A minibinder against a bacterial AAA family ATPase

Our target comes from a gammaproteobacterial AAA family ATPase, and its sequence is: MKTRIYEIGVIDKLGNKHPVKFKEGLNVITGKSSTGKSALIEIFDYCFGSSENTIPKGVITISAAIYYVALAVNGQDMIIARDPNLNKKAFFRRVDKFDSNDIQPNYFESNYFRNLDEFKKHLTSFFLDIYVY

The starting binder, 66 residues long, is: MEKYIYQAILLTPKGPEFVEIEAKNKEEVVKKAKELVKEYGASFVVFPNDRDSEVEYIDVESYDDE

A model of the two together, with the target as the first chain:
């Protein structure tokens, strides 16, 4: 069953998309940016439902309207995201097959945003427990 | 020889895990990360040793599963 990250990205307030794309397996992040690399880790954490936005401000993230992660969890493709102006909610949307071209500003419709407790409970349900018996 | 702390996220079938990897260089961190990926699933790793503060970019080097 497929569990992987497709991309982590930002949609800025002008509507421009800034993805970092991953392949299956090991992805090693390099580059020459004081905030770019650590921003990916903080974007991931924020999109997984952290109550606090700790994303460092850099050239890309200073004007962010949406932070998102596209991923597969045990064979299910999904998009999770945060709107920094909606700090008590997170976006969750299942998809049959991830297509990066679908990620655009109007993709993040208000009816897919859930309160953080509901979001985390729903997201967690896609992961495996060690012992279910 | 100096050792560095590299940060990693492992997205596993049982959940995400945040891991720190102590390594001397890129070759050692890749070796250690491959073992973790083999055991747990997909990941990414951040290198602390970039020196040019005026450049805003991120490169991704990808390694196949074995």
């Amino acid at each position: 069953m497929k569990t992987r990250i497709y991309e982590i990205g930002v949609i800025d307030k002008l509507g421009n998309k800034h993805p970092v794309k991953f392949k299956e397996g090991l992805n090693v992040i390099t580059g020459k940016s004081s905030t770019g690399k650590s921003a990916l880790i903080e974007i991931f954490d924020y999109c997984f439902g952290s109550s606090e936005n700790t994303i460092p401000k850099g050239v890309i993230t200073i004007s962010a309207a949406i932070y998102y992660v596209a991923l597969a969890v045990n064979g299910q493709d999904m998009i999770i995201a945060r709107d920094p102006n909606l700090n008590k909610k997170a976006f969750f949307r299942r998809v049959d097959k991830f297509d990066s071209n679908d990620i655009q500003p109007n993709y993040f419709e208000s009816n897919y945003f859930r309160n953080l407790d509901e979001f985390k409970k729903h997201l967690t349900s896609f992961f495996l427990d060690i012992y279910v018996y | 020889m100096e050792k560095y702390i590299y940060q990693a996220i492992l997205l596993t079938p049982k959940g995400p895990e945040f891991v720190e990897i102590e390594a001397k260089n890129k070759e050692e961190v890749v070796k250690k990360a491959k073992e973790l990926v083999k055991e747990y699933g997909a990941s990414f790793v951040v290198f602390p040793n970039d020196r040019d503060s005026e450049v805003e970019y991120i490169d991704v080097e990808s390694y196949d599963d074995e």

The site centres on a target strand running from Leu26 to Thr30, which the binder's third and fourth strands flank through backbone hydrogen bonds. Nearby, target Ile41 and Phe44 offer a hydrophobic helix face, and Lys32 and Lys37 supply positive charge. All structures and outcomes here are computed predictions, and none is confirmed by experiment. Each candidate makes replacements in the best binder so far, the template, and is compared with it.

We begin with F18Y/S43K/V55K, and the modelled interaction is essentially unchanged. Binder Tyr18 keeps the old ring's packing and adds a hydrogen bond to target Asp45, while Lys55 bonds to target Thr30 and Lys32. But binder position 43 loses its backbone bonds to target Gly25 and Asn27, so gains and losses may cancel. The template stays.

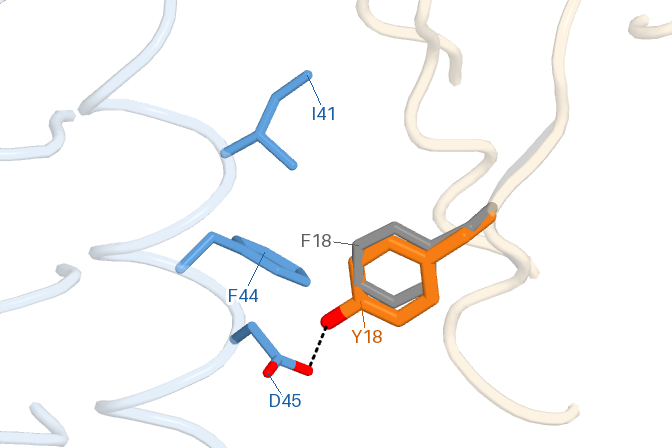
F18Y beside target Ile41, Phe44 and Asp45, with the old side chain gray, the new one orange and target residues blue. Throughout, dashed lines are the polar contacts of just the one model drawn; some don't hold up in repeat predictions, and the text doesn't count them.

With K34P/F47I/Y57F/E61D, the modelled interaction gets weaker. The binder shifts, and Ile47 only grazes target Ile29, where phenylalanine rested on Val28 and Thr30. Binder positions 59 and 61 also lose their backbone bonds to the target strand. Proline at 34 could disturb the binder's helix, though no single replacement can be blamed.

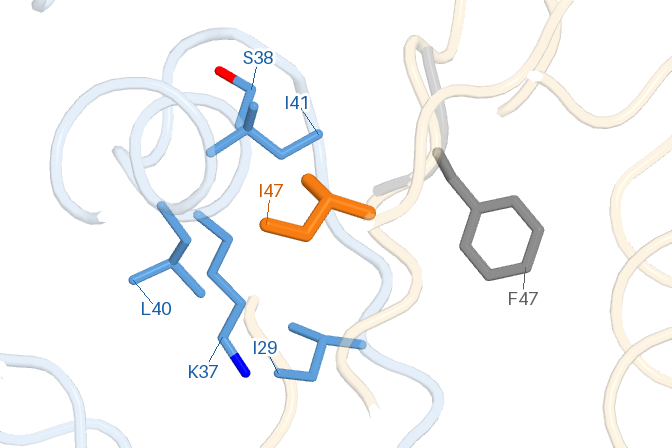
F47I near target Ile29, Lys37 and Ile41, with the old binder laid onto the new pose.

The candidate I9F/V45L/V55Y/D59Y is inferior by the score. Binder Phe9 trades target Ile41 for Ile5, and Leu45 packs against target Asn27 and Ile29 without the backbone bonds valine made. Binder Pro16 and Phe18 lose target Phe44, suggesting that the added bulk unsettles the fit against the helix.

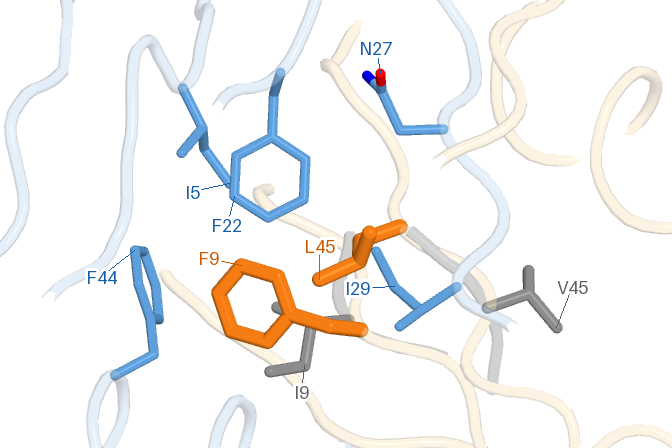
V45L and I9F among target Ile5, Phe22, Ile29 and Phe44, with the old binder laid onto the new pose.

K34R/S43I/F47H is computed to be unfavorable. Binder Ile43 gives up serine's backbone bonds to target Gly25 and Asn27, and the more polar His47 keeps none of phenylalanine's steady contacts. Both losses plausibly loosen the hold on the target strand.

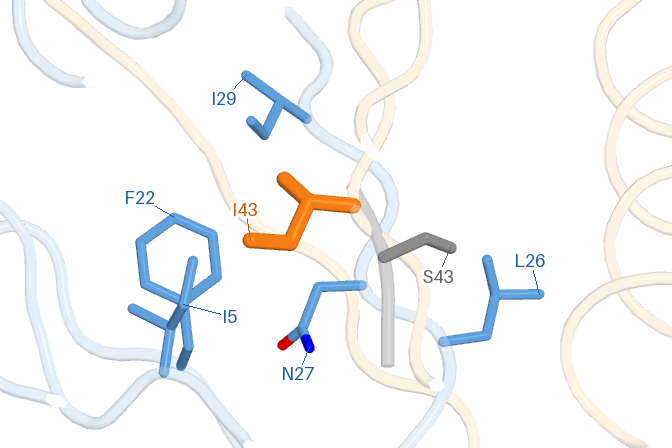
S43I near target Phe22, Leu26 and Asn27.

Next comes L11W/T12H/F44Q/D59N, and the modelled interaction gets much weaker, with no reliable placement of the binder. In the template, Leu11 nestles among target Thr3, Arg4, Ile5, Leu71 and Phe127, and binder Phe44 lies in a largely hydrophobic patch. Tryptophan may crowd the first spot, and polar glutamine may suit the second poorly.

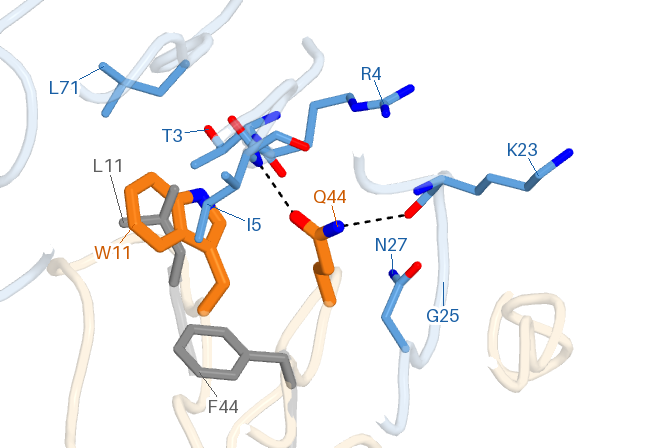
L11W and F44Q with target Thr3, Arg4, Ile5, Asn27 and Leu71.

L11T/P13Y/V60I/Y63F is far inferior by the score, and its position on the target is uncertain. Threonine offers less hydrophobic surface than binder Leu11, and tyrosine could reshape the loop where Pro13 makes backbone bonds to target Asn74 and Leu128.

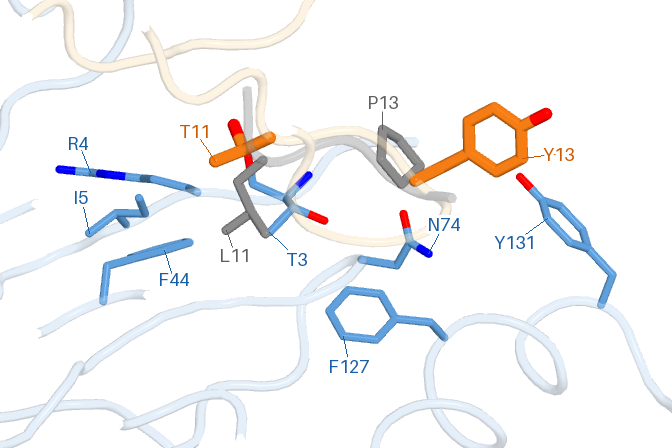
L11T and P13Y with target Ile5, Asn74 and Phe127.

For L11G/K14Y/E61D/Y63F, the computed effect is strongly unfavorable, again without a dependable pose. Glycine removes the side chain at binder position 11 altogether. Larger and smaller residues there have now accompanied the same collapse, which implicates Leu11, although other replacements always came along.

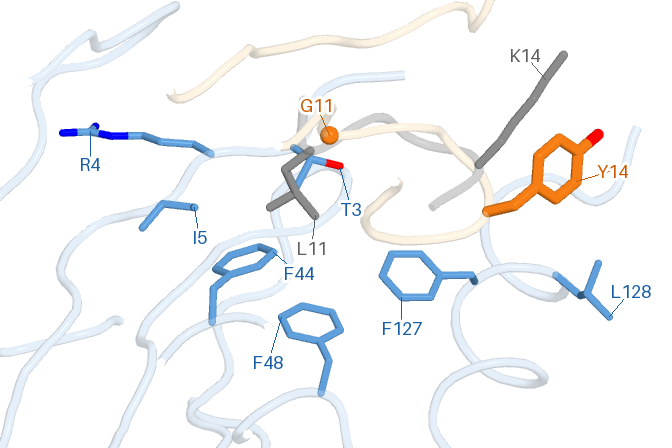
L11G and K14Y with target Ile5, Phe127 and Leu128.

Now take A33G/F44A/V46I, where the modelled interaction gets much stronger. Binder Ala44 abandons the ring's extensive packing and instead pairs its backbone with target Gly25 and Asn27. Ile46 leaves target Lys37 and Ile41, pairs with Asn27 and Ile29, and packs on Leu26 and Val28. Those backbone bonds used to belong to binder positions 43 and 45, so the strand has slipped by one residue. Because side chains alternate along a strand, this swaps which ones face the target helix. Removing the ring may permit a better register, though its effect is not isolated. This candidate becomes the template.

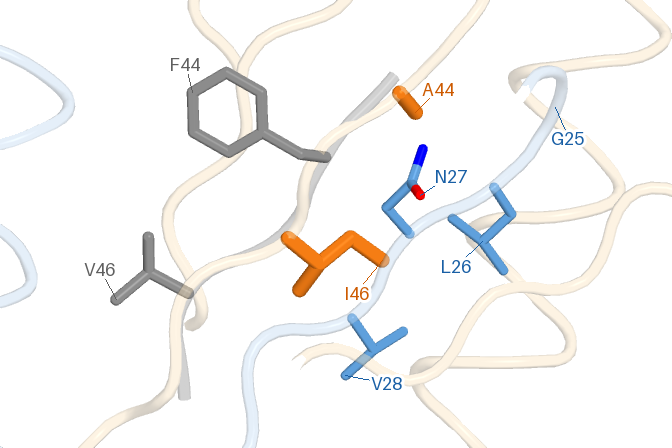
F44A and V46I along target Gly25 to Val28, with the old binder laid onto the new pose.

On this template, F18I/P48S/V55K/I58L is superior by the score. Binder Ser48 has the backbone NH that proline lacks, and it hydrogen bonds to target Ile29 and Lys37, plausibly extending the strand pairing. Leu58 adds target Ile29 and Lys37 to the existing contact with Val20. Lys55 exchanges a bond to target Ser33 for bonds to Thr30 and Lys32, while Ile18 retains only Ile41. We carry all four replacements forward.

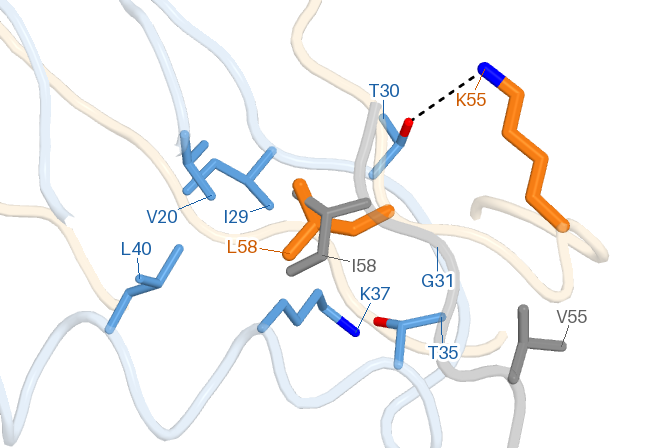
I58L and V55K with target Val20, Ile29, Thr30 and Lys37.

P13S/G15M/S43L is computed to be very unfavorable. Binder Ser13 keeps proline's contacts, and Met15 remains marginal. Leu43 loses serine's contact with target Arg4, binder Ala44 drops a bond to target Asn27, and Leu11 slips off target Leu71. These modest changes do not fully explain so large a decline.

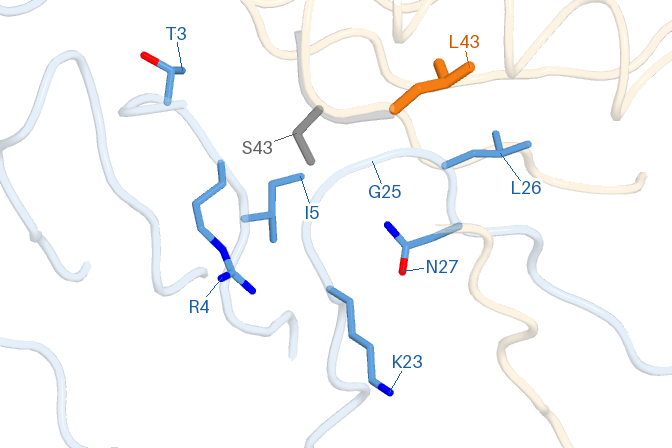
S43L near target Arg4, Gly25 and Asn27.

The modelled interaction gets weaker with I9V/I18L/V30L/E56D. Binder Val9 and Leu18 keep their predecessors' partners, and Asp56 preserves the salt bridge to target Lys32, while Leu30 sits more loosely on target Leu26. Valine may cover the target helix less fully, but the contacts offer little explanation.

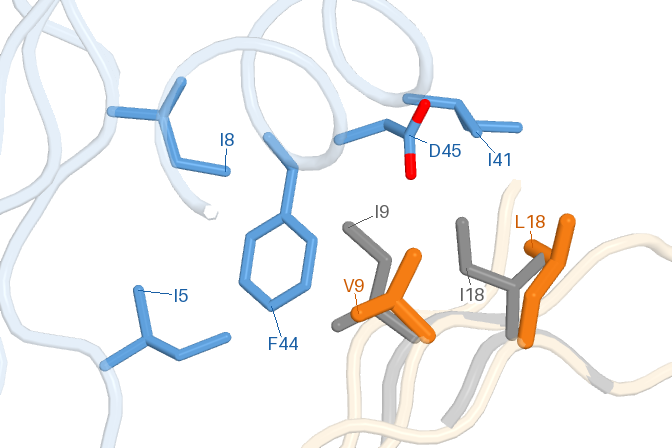
I9V and I18L facing target Ile41, Phe44 and Asp45.

I18V/K26R/E61K/Y63E proves far inferior by the score. The backbone bonds at binder positions 61 and 63 survive, but Lys61 loses its packing on target Thr30, and Glu63 loses Val28. Binder Asp50 also leaves target Lys32 and Ser33. Putting a carboxylate where an aromatic ring covered hydrophobic Leu26 and Val28 is a likely cost.

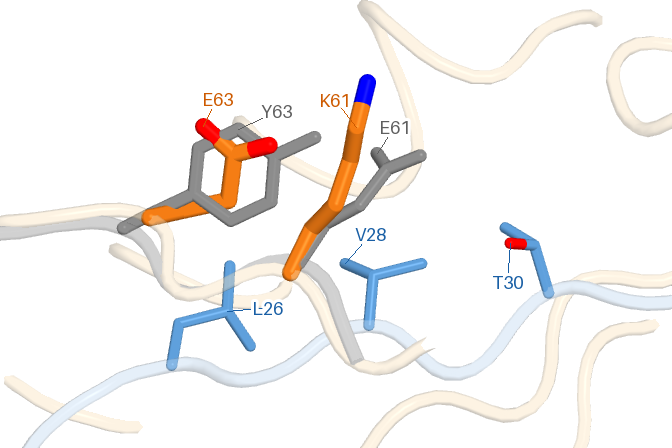
Y63E and E61K beside target Leu26, Val28 and Thr30.

With I18L/K26V/S43W/F47D, the modelled interaction holds about level. Binder Trp43 reaches beyond target Arg4 to Ile5, Phe22 and Glu24, and bonds to the backbone of Lys23. Asp47 forms a salt bridge with target Lys37, but surrenders the ring's packing on Ile29, Leu40 and Ile41. The new contacts may offset the lost ones, and we keep the template.

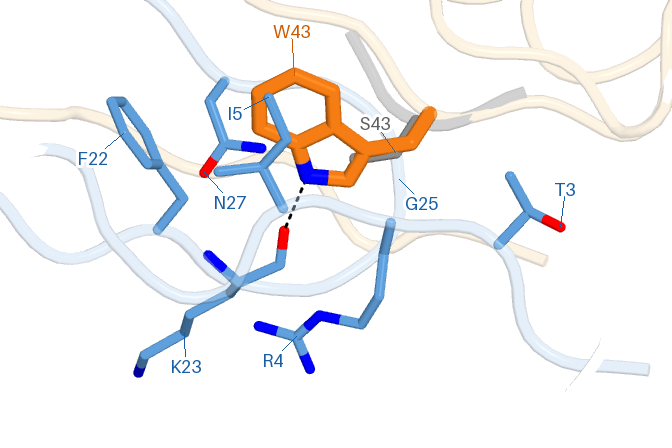
S43W among target Arg4, Ile5, Phe22 and Lys23.

V45L/V60I/Y63H is computed to be unfavorable. Binder Leu45 and Ile60 both touch more target residues than the valines did, and His63 keeps tyrosine's partners, yet binder Ser62 loses its hydrogen bond to target Asn27. The larger side chains may crowd the space around target Phe22 and Ile29, so more contact need not mean a better fit.

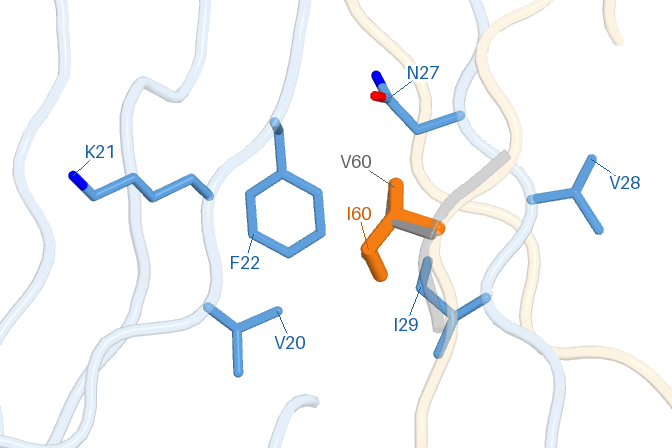
V60I near target Val20, Phe22, Asn27 and Ile29.

After K14Y/S43E/A44L/E56W, the modelled interaction is much weaker. Binder Tyr14 and Glu43 gain contacts, but Trp56 cannot make glutamate's salt bridge to target Lys32. Leu44 keeps the strand pairing while losing an extra bond to target Asn27. It also presses on target Leu26, which binder Val30 no longer reaches, so crowding is one possible cause.

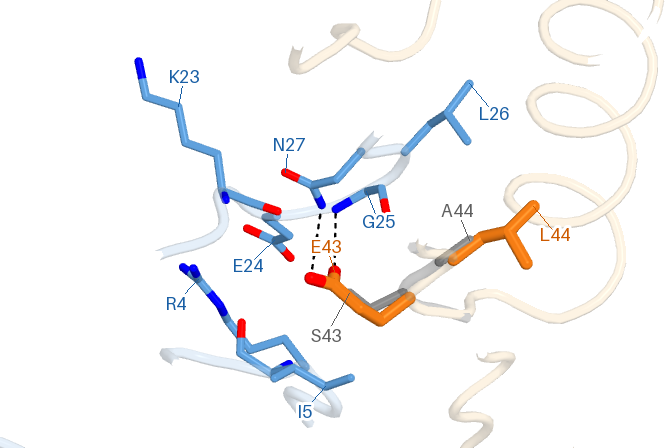
S43E and A44L beside target Arg4, Gly25, Leu26 and Asn27.

The candidate P16A/K26L/A42G/E56D is superior by the score. Binder Ala16 keeps target Phe44 and Phe48 but loses Phe127, and Leu26 and Gly42 are as peripheral as the residues they replace. Asp56 loses the salt bridge to target Lys32, while binder Ser43 gains contact with target Gly25. The contacts do not account for the improvement, though alanine and glycine might let the backbone settle more easily. All four replacements are kept.

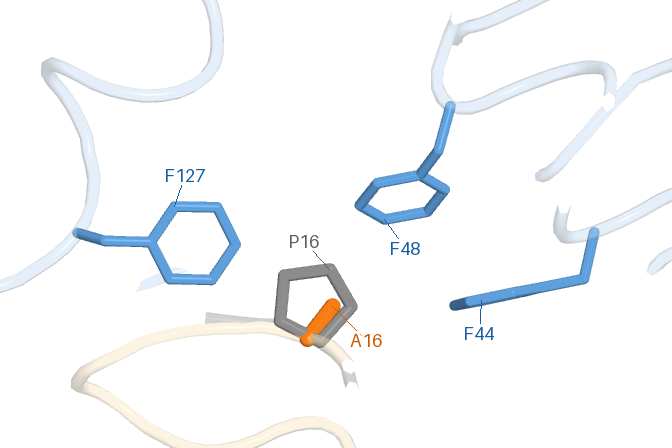
P16A against target Phe44, Phe48 and Phe127.

That candidate is the best overall, with a confidently predicted interface that is far superior to the starting one by the score. Its sequence is: MEKYIYQAILLTPKGAEIVEIEAKNLEEVVKKGKELVKEYGGSAVIFSNDRDSEKDYLDVESYDDE

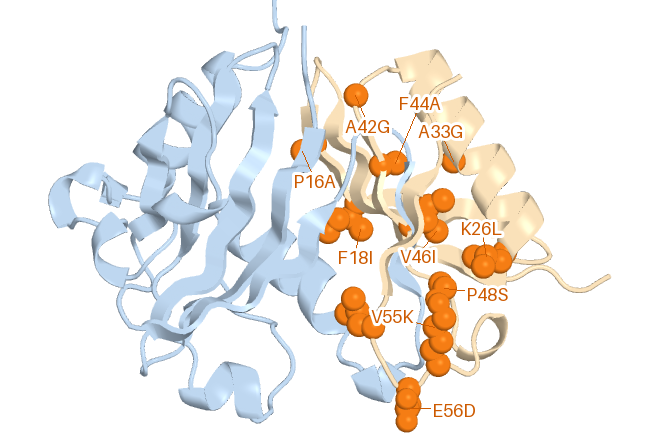
The final complex, with the target pale blue, the binder pale orange and side chains that differ from the start as orange spheres.

So what does this target want from a binder? Above all, the predictions favor backbone pairing on both sides of its Gly25 to Thr30 stretch, through binder positions 44, 46 and 48 on one side and 59, 61 and 63 on the other. The preferred combination has small alanine at 44, hydrophobic isoleucine at 46 and serine, with its free NH, at 48.

Around that pairing, the predictions favor hydrophobic side chains of fitting size. Binder Leu11 fills the pocket by target Ile5, Leu71 and Phe127, while Ile9, Ala16 and Ile18 cover the target helix. Binder Val45, Phe47, Leu58 and Val60 gather around target Phe22 and Ile29, and Tyr63 shields target Leu26 and Val28. Polar contacts complete the edges, with binder Asp50 meeting target Ser33 and Lys37, and Ser62 meeting Asn27.

The predictions argue against replacing binder Leu11, enlarging positions 44, 45 and 60, or putting a charge at 63. Since every replacement came in company, these are inferences from combinations, and they remain to be tested at the bench.